Fitting an antibody to a blue copper protein

A tryptophan on a loop is the bulkiest residue at this site, a patch it shares with several prolines. The target is a blue (type 1) copper domain-containing protein from Emiliania huxleyi, and the binder is an antibody Fv. Every structure and outcome here comes from computation, and nothing has been measured.

Target: MATTLDWGFSCNAPAGAFCQEASITVQTCETVKWVARGGHQVVSGIRPNPDGTFASEWLSSGQSFSFKFEEPGEYPFYCPPHANMNAKITVWPA

Starting design: VH: EVQLQQSGPGLVKPSQTLSLTCAISGDSISSSNVAWNWIRQSPSRGLEWLGRTSYNSRWHNDYAVSVKSRITINPDTSKNQFSLQLNSVTPEDTAVYYCARFYHDDDDDSEEYGIAVWGQGTMVTVSS VL: QAVVTQPASVSGSPGQSITISCTGTSSNTVYIANVSWYQQHPGKAPKLIIYEVSKRPSGISYRFSGSKSGNTASLTISGLQAEDEANYYCSSFLSPFSFGGGTKVTVL

Numbering runs sequentially along each chain. Binder residues are marked VH or VL, and unmarked residues are the target's. Each step starts from, and is compared with, the best design so far.

1. Problem: VH His60 hydrogen-bonds to Asn12 and rests on Asn84, VH His104 meets Phe9 and His82, VH Asp108 grazes Ser61, and VL Tyr31 grazes Gln41. Should I expect VH His60Leu, His104Leu and Asp108Leu, with VL Tyr31Ser, to change binding? Solution: Yes, for the better, and all four swaps carry forward. VH Leu60 keeps only Asn84, while VH Leu104 lies against His82 and hydrogen-bonds to it through its own backbone. VH Leu108 has no lasting contact, and VL Ser31 still grazes Gln41. This step cannot apportion the credit.

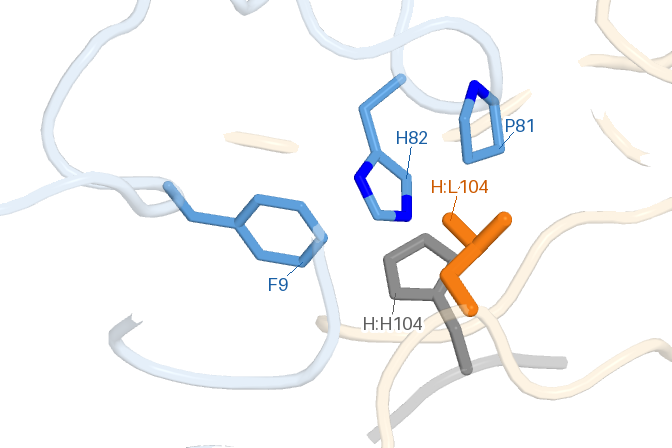
VH His104Leu beside Phe9, Pro81 and His82, with the old side chain gray, the new one orange and target residues blue. Dashes in these pictures mark polar contacts in a single prediction; the text follows the consensus of the predictions, so the two can differ.

2. Problem: VL Asn34 sits against Trp58. What does VL Asn34Leu do to the predicted strength of the complex? Solution: Nothing notable, so asparagine stays. Leucine reaches Pro81 as well as Trp58, but VL Ala33 loses Trp58 and VH Arg58 loses its hydrogen bond to Asn12, perhaps cancelling the gain.

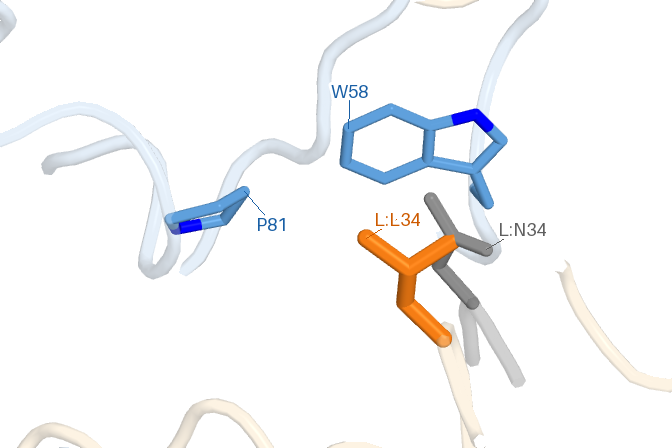
VL Asn34Leu with Trp58 and Pro81.

3. Problem: VH Leu104 touches His82, while VL Asn34, Leu94 and Pro96 touch Trp58, Pro80 and Pro81 respectively. How does VH Leu104Arg, with VL Asn34Gly, Leu94Arg and Pro96Gln, alter modelled recognition? Solution: It worsens sharply, leaving no reliable pose, and the swaps are dropped. Charged or polar side chains may suit these ring surfaces poorly, though no single swap can be blamed.

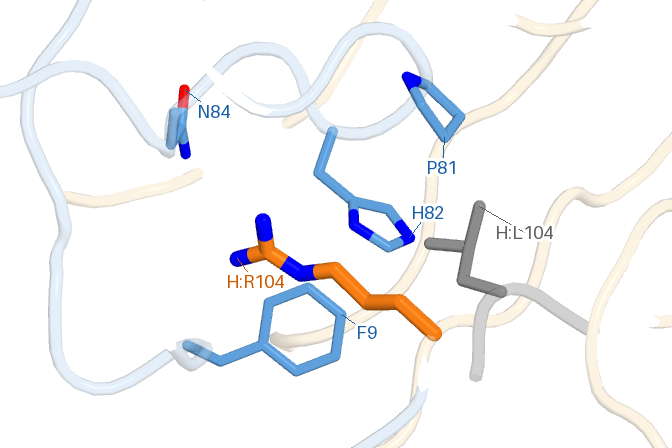
VH Leu104Arg with Phe9, Pro81, His82 and Asn84.

4. Problem: VL Asn34 rests on Trp58 and VL Leu94 on Pro80. Should I expect VL Asn34Lys and Leu94Ile to leave binding intact? Solution: No, predicted binding is far worse, and both are discarded. The binder has no convincing placement. The added charge or the branching near the backbone could be responsible.

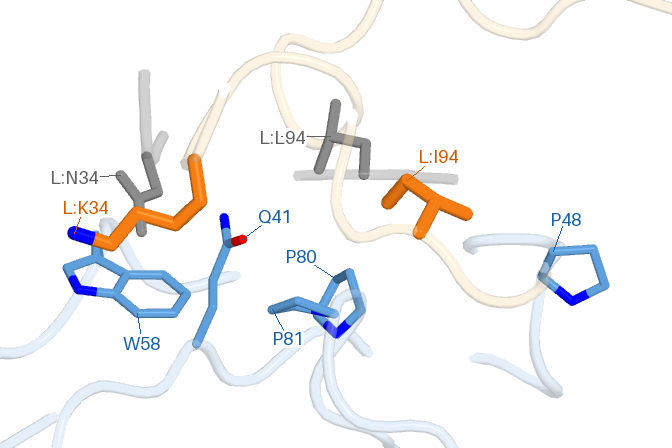
VL Asn34Lys and Leu94Ile with Gln41, Pro48, Trp58, Pro80 and Pro81.

5. Problem: VL Ser31 only brushes Gln41. What does VL Ser31Tyr, restoring the original residue, do to computed strength? Solution: It weakens the complex, whose pose becomes uncertain, so serine stays. A small side chain seems to fit better here, which suggests serine contributed in step 1.

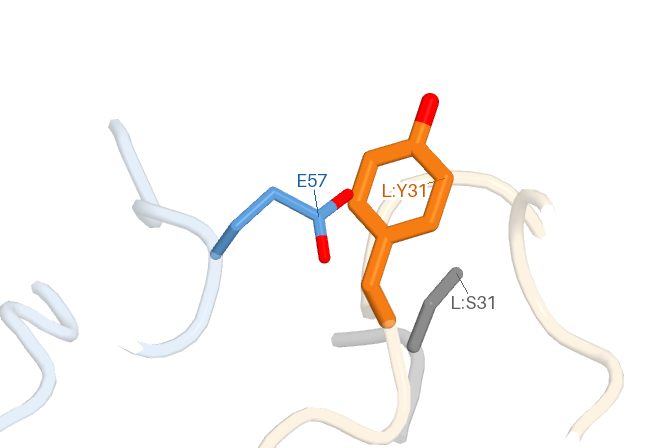
VL Ser31Tyr with Glu57.

6. Problem: VH Asp106 skims Gly38 and Gly39, and VL Ala33 nestles against Gln41 and Trp58. How do VH Asp106Gly and VL Ala33Val alter predicted recognition? Solution: It deteriorates greatly, and neither is kept. No dependable pose emerges. Valine may crowd the target, or glycine may loosen the VH loop.

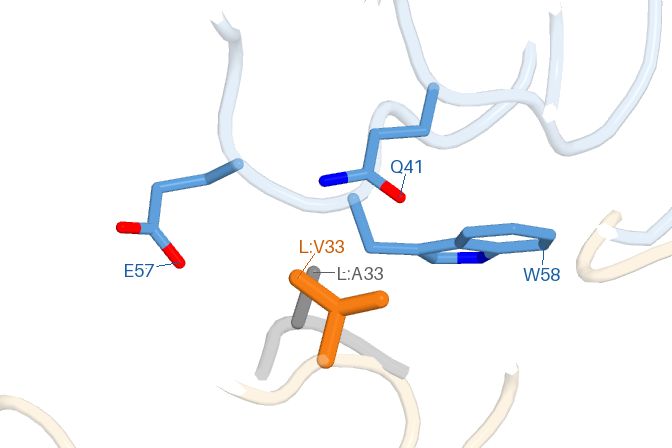
VL Ala33Val with Gln41, Glu57 and Trp58.

7. Problem: VH Leu104 contacts His82 through both packing and a backbone hydrogen bond. Should I expect VH Leu104Asn to change binding? Solution: No, predicted binding is about the same, and leucine remains. Asparagine touches Phe9 and hydrogen-bonds to His82, while VL Val30 loses Val43 and VL Leu94 loses Pro80. The position apparently need not be hydrophobic.

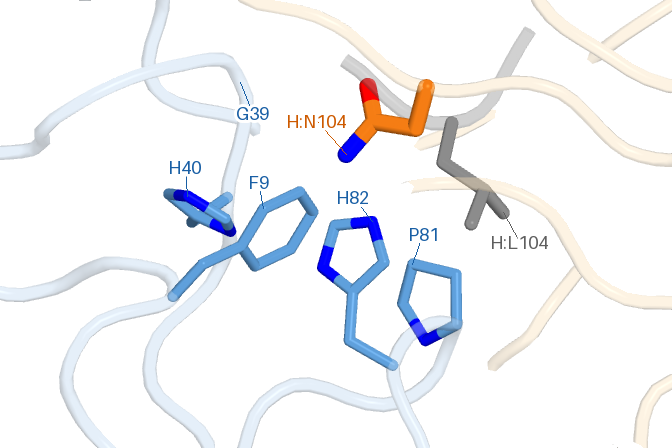
VH Leu104Asn with Phe9, Gly39, His40, Pro81 and His82.

8. Problem: VL Val30 lies among Val43, Pro50 and Ala55. What does VL Val30Ile do to modelled strength? Solution: Nothing notable, so valine stays. Isoleucine meets the same nonpolar partners, although VL contacts with Trp58 and Pro80 slip elsewhere. The extra carbon seems tolerated but unrewarded.

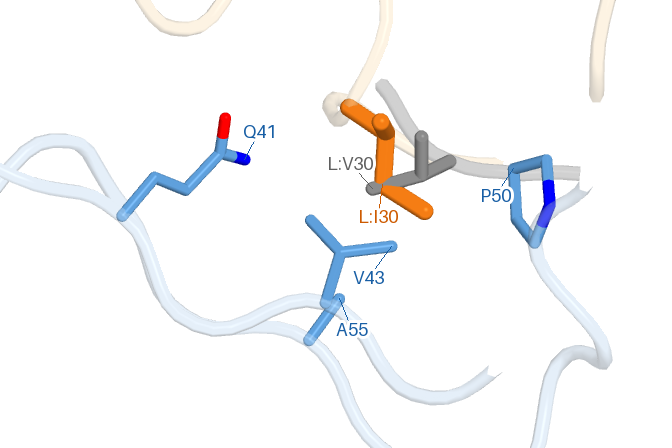
VL Val30Ile with Gln41, Val43, Pro50 and Ala55.

9. Problem: VH Leu104 leans on His82. How does VH Leu104Phe alter predicted recognition? Solution: It is essentially unchanged, and leucine is retained. The ring meets Phe9 and His82, but the backbone hydrogen bond goes. With leucine, asparagine and phenylalanine level, this spot seems to accept varied neutral side chains.

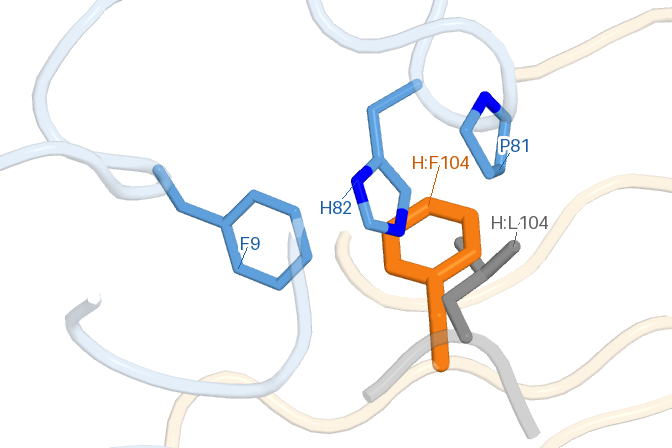
VH Leu104Phe with Phe9, Pro81 and His82.

10. Problem: VH Leu60 touches only Asn84. Should I expect VH Leu60Tyr to change binding? Solution: Yes, the prediction improves, and tyrosine carries forward. It hydrogen-bonds to Asn12, as the original histidine did, and spreads over Ala13, Pro14, Ala83 and Asn84. A broad ring with a polar tip probably suits this mixed surface, even though VH Arg58 gives up its own bond to Asn12.

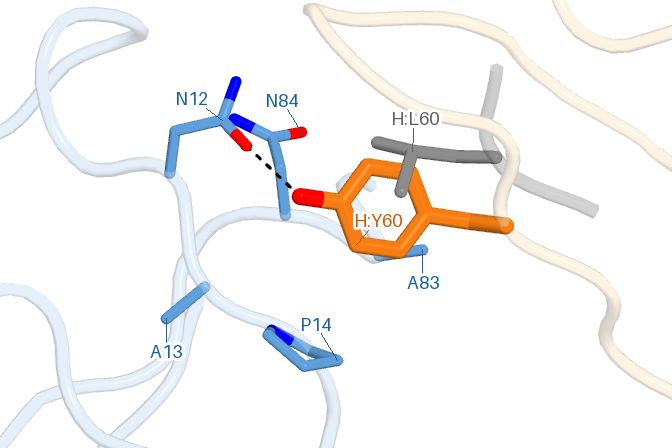
VH Leu60Tyr with Asn12, Ala13, Pro14, Ala83 and Asn84.

11. Problem: VH Arg58 makes glancing contact with Pro14. What does VH Arg58Lys do to predicted strength? Solution: It weakens the complex, so arginine stays. Lysine grazes Pro14 too, while VH Asp105 loses a hydrogen bond to the Gly39 backbone. The local contacts do not explain the decline.

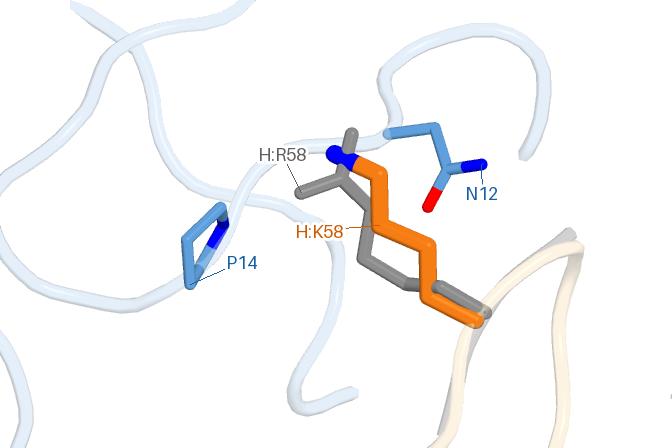
VH Arg58Lys with Asn12 and Pro14.

12. Problem: VL Ala33 sits against Gln41. How does VL Ala33Pro alter computed recognition? Solution: It becomes much worse, with no trustworthy pose, and alanine stays. Proline restricts the backbone and removes its amide hydrogen, which may distort this loop. Together with step 6, this hints that alanine is hard to replace.

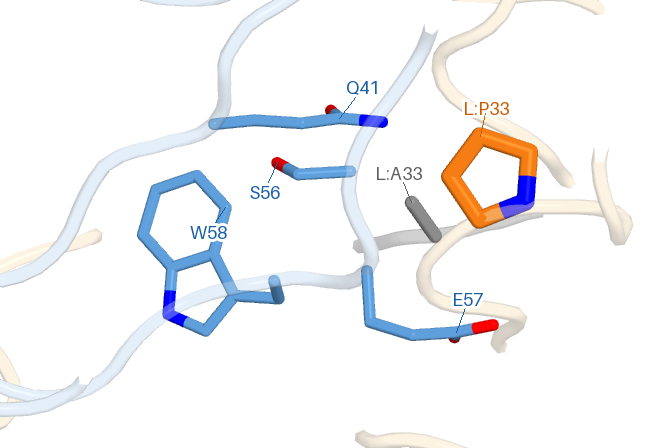
VL Ala33Pro with Gln41, Ser56, Glu57 and Trp58.

13. Problem: VH Tyr103 has no persistent target contact. Should I expect VH Tyr103Asn to change binding? Solution: Yes, for the better, and the swap is kept. Asparagine makes no steady contact either, but the hydrogen bond to the Gly39 backbone passes from VH Asp105 to VH Asp106, and VL Val30 loses Val43. The benefit may come indirectly, through loop shape.

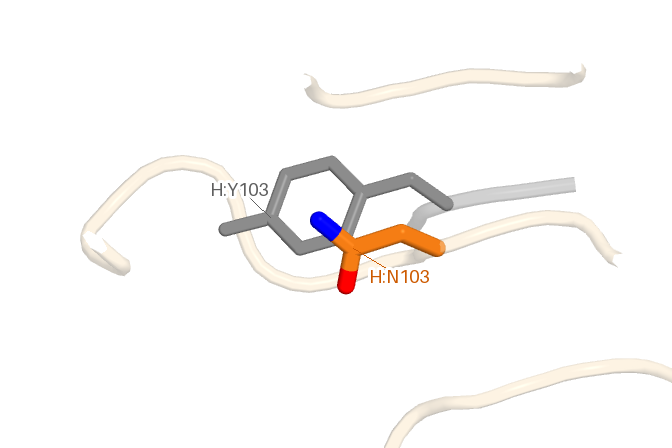
VH Tyr103Asn, with no target residue near enough to draw.

14. Problem: VH Ser57 hydrogen-bonds to Asn12, and VH Asp105 rests on Phe9. What do VH Ser57Lys and Asp105Gly do to predicted strength? Solution: They strengthen the complex, and both carry forward. Lysine lies along Asn12, and glycine only brushes Phe9. The backbone of VH Asp107 now hydrogen-bonds to Gly38 and Ser61, and VH Asp109 replaces VH Asp106 at Gly39. Glycine may let the loop settle, but neither swap is tested alone.

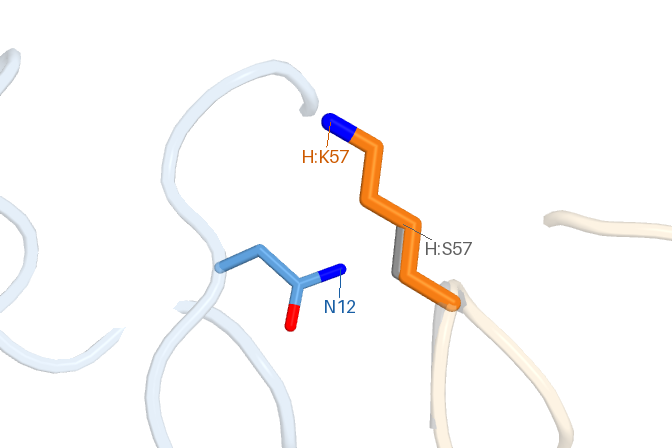
VH Ser57Lys with Asn12.

15. Problem: VL Asn34 still touches Trp58. How does VL Asn34Leu alter modelled recognition in this updated design? Solution: It worsens, so asparagine stays. Leucine again adds Pro81, but now VL Ser95 loses its packing against Pro48. A swap that was neutral in step 2 evidently depends on its surroundings.

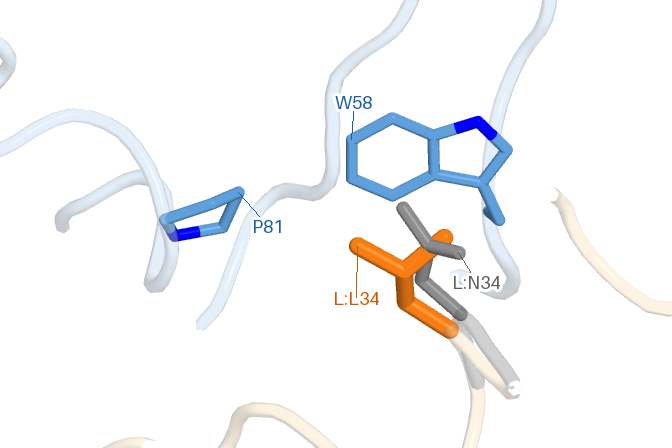
VL Asn34Leu with Trp58 and Pro81.

16. Problem: VH Tyr60 bonds to Asn12 and covers Pro14, Ala83 and Asn84, while VH Gly105 grazes Phe9. VL Phe93 spans Pro80 and Pro81, and VL Ser95 touches Pro48 and bonds to its backbone. Should I expect VH Tyr60Ser and Gly105Ser, with VL Phe93Leu and Ser95Thr, to leave binding intact? Solution: No, predicted binding falls, and all are dropped. VH Ser60 merely skims Ala83 and Asn84, VL Leu93 loses Pro80, and VL Thr95 lets go of Pro48. VH Ser105 still grazes Phe9, but the VH Asp107 hydrogen bonds vanish. Any of these losses could matter.

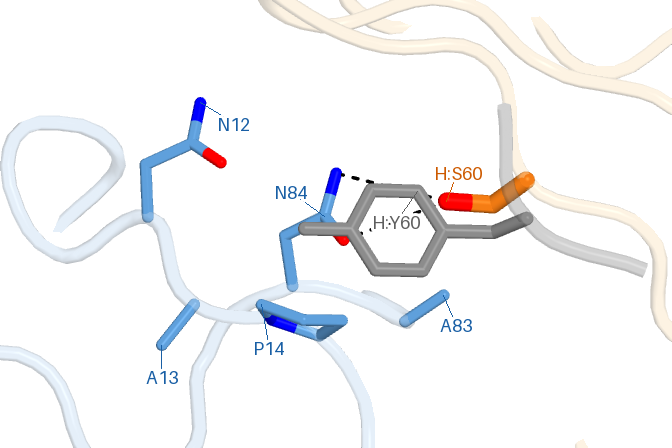
VH Tyr60Ser with Asn12, Ala13, Pro14, Ala83 and Asn84.

17. Problem: VL Val30 rests on Pro50 and Ala55. What does VL Val30Phe do to computed strength? Solution: It weakens the complex greatly, and valine stays. Phenylalanine keeps both partners and adds a backbone hydrogen bond to Gln41, but VL Thr29 loses Pro50, VL Phe93 loses Pro80, and VH Asp109 stops packing against Ser61. Since isoleucine was tolerated, the ring may be too bulky, shifting the binder.

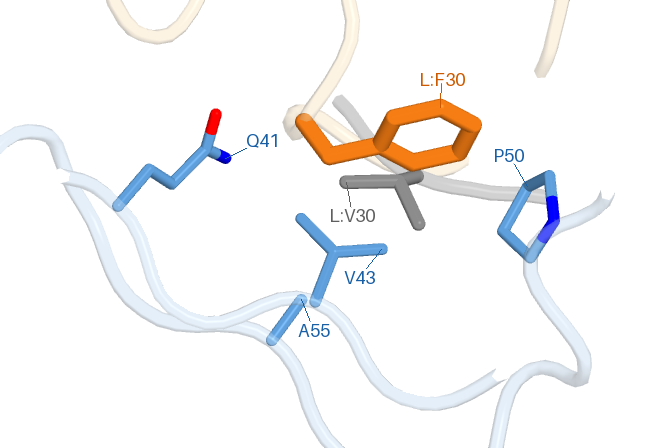
VL Val30Phe with Gln41, Val43, Pro50 and Ala55.

The best design overall comes from step 14, with a confidently modelled interface and far better predicted binding than the start. It carries VH Ser57Lys, His60Tyr, Tyr103Asn, His104Leu, Asp105Gly and Asp108Leu, plus VL Tyr31Ser.

Final design: VH: EVQLQQSGPGLVKPSQTLSLTCAISGDSISSSNVAWNWIRQSPSRGLEWLGRTSYNKRWYNDYAVSVKSRITINPDTSKNQFSLQLNSVTPEDTAVYYCARFNLGDDLDSEEYGIAVWGQGTMVTVSS VL: QAVVTQPASVSGSPGQSITISCTGTSSNTVSIANVSWYQQHPGKAPKLIIYEVSKRPSGISYRFSGSKSGNTASLTISGLQAEDEANYYCSSFLSPFSFGGGTKVTVL

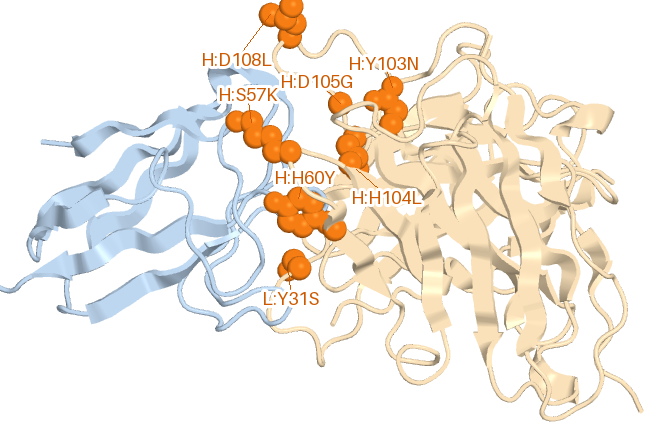
The final complex, with the target pale blue, the binder pale orange and side chains changed from the start as orange spheres.

So what does this target want? The predictions favor tyrosine at VH 60, covering Pro14, Ala83 and Asn84 while bonding to Asn12 alongside VH Asn56, with arginine kept at VH 58. They favor a neutral side chain at VH 104 against His82. The best version of that loop has VH Asn103 and Gly105, and lets VH Asp107 and Asp109 bond to Gly38, Gly39 and Ser61.

On VL, they favor a modest aliphatic residue at 30 against Pro50 and Ala55, small residues at 31 and 33 near Gln41, and asparagine at 34 on Trp58. The best design also keeps VL Phe93 over Pro80 and Pro81, VL Ser95 at Pro48, and a salt bridge from VL Lys68 to Glu57. The predictions argue against aromatic rings at VL 30 or 31 and proline at VL 33. Less certainly, since those swaps came in groups, they discourage new positive charges against Trp58, Pro80 and His82.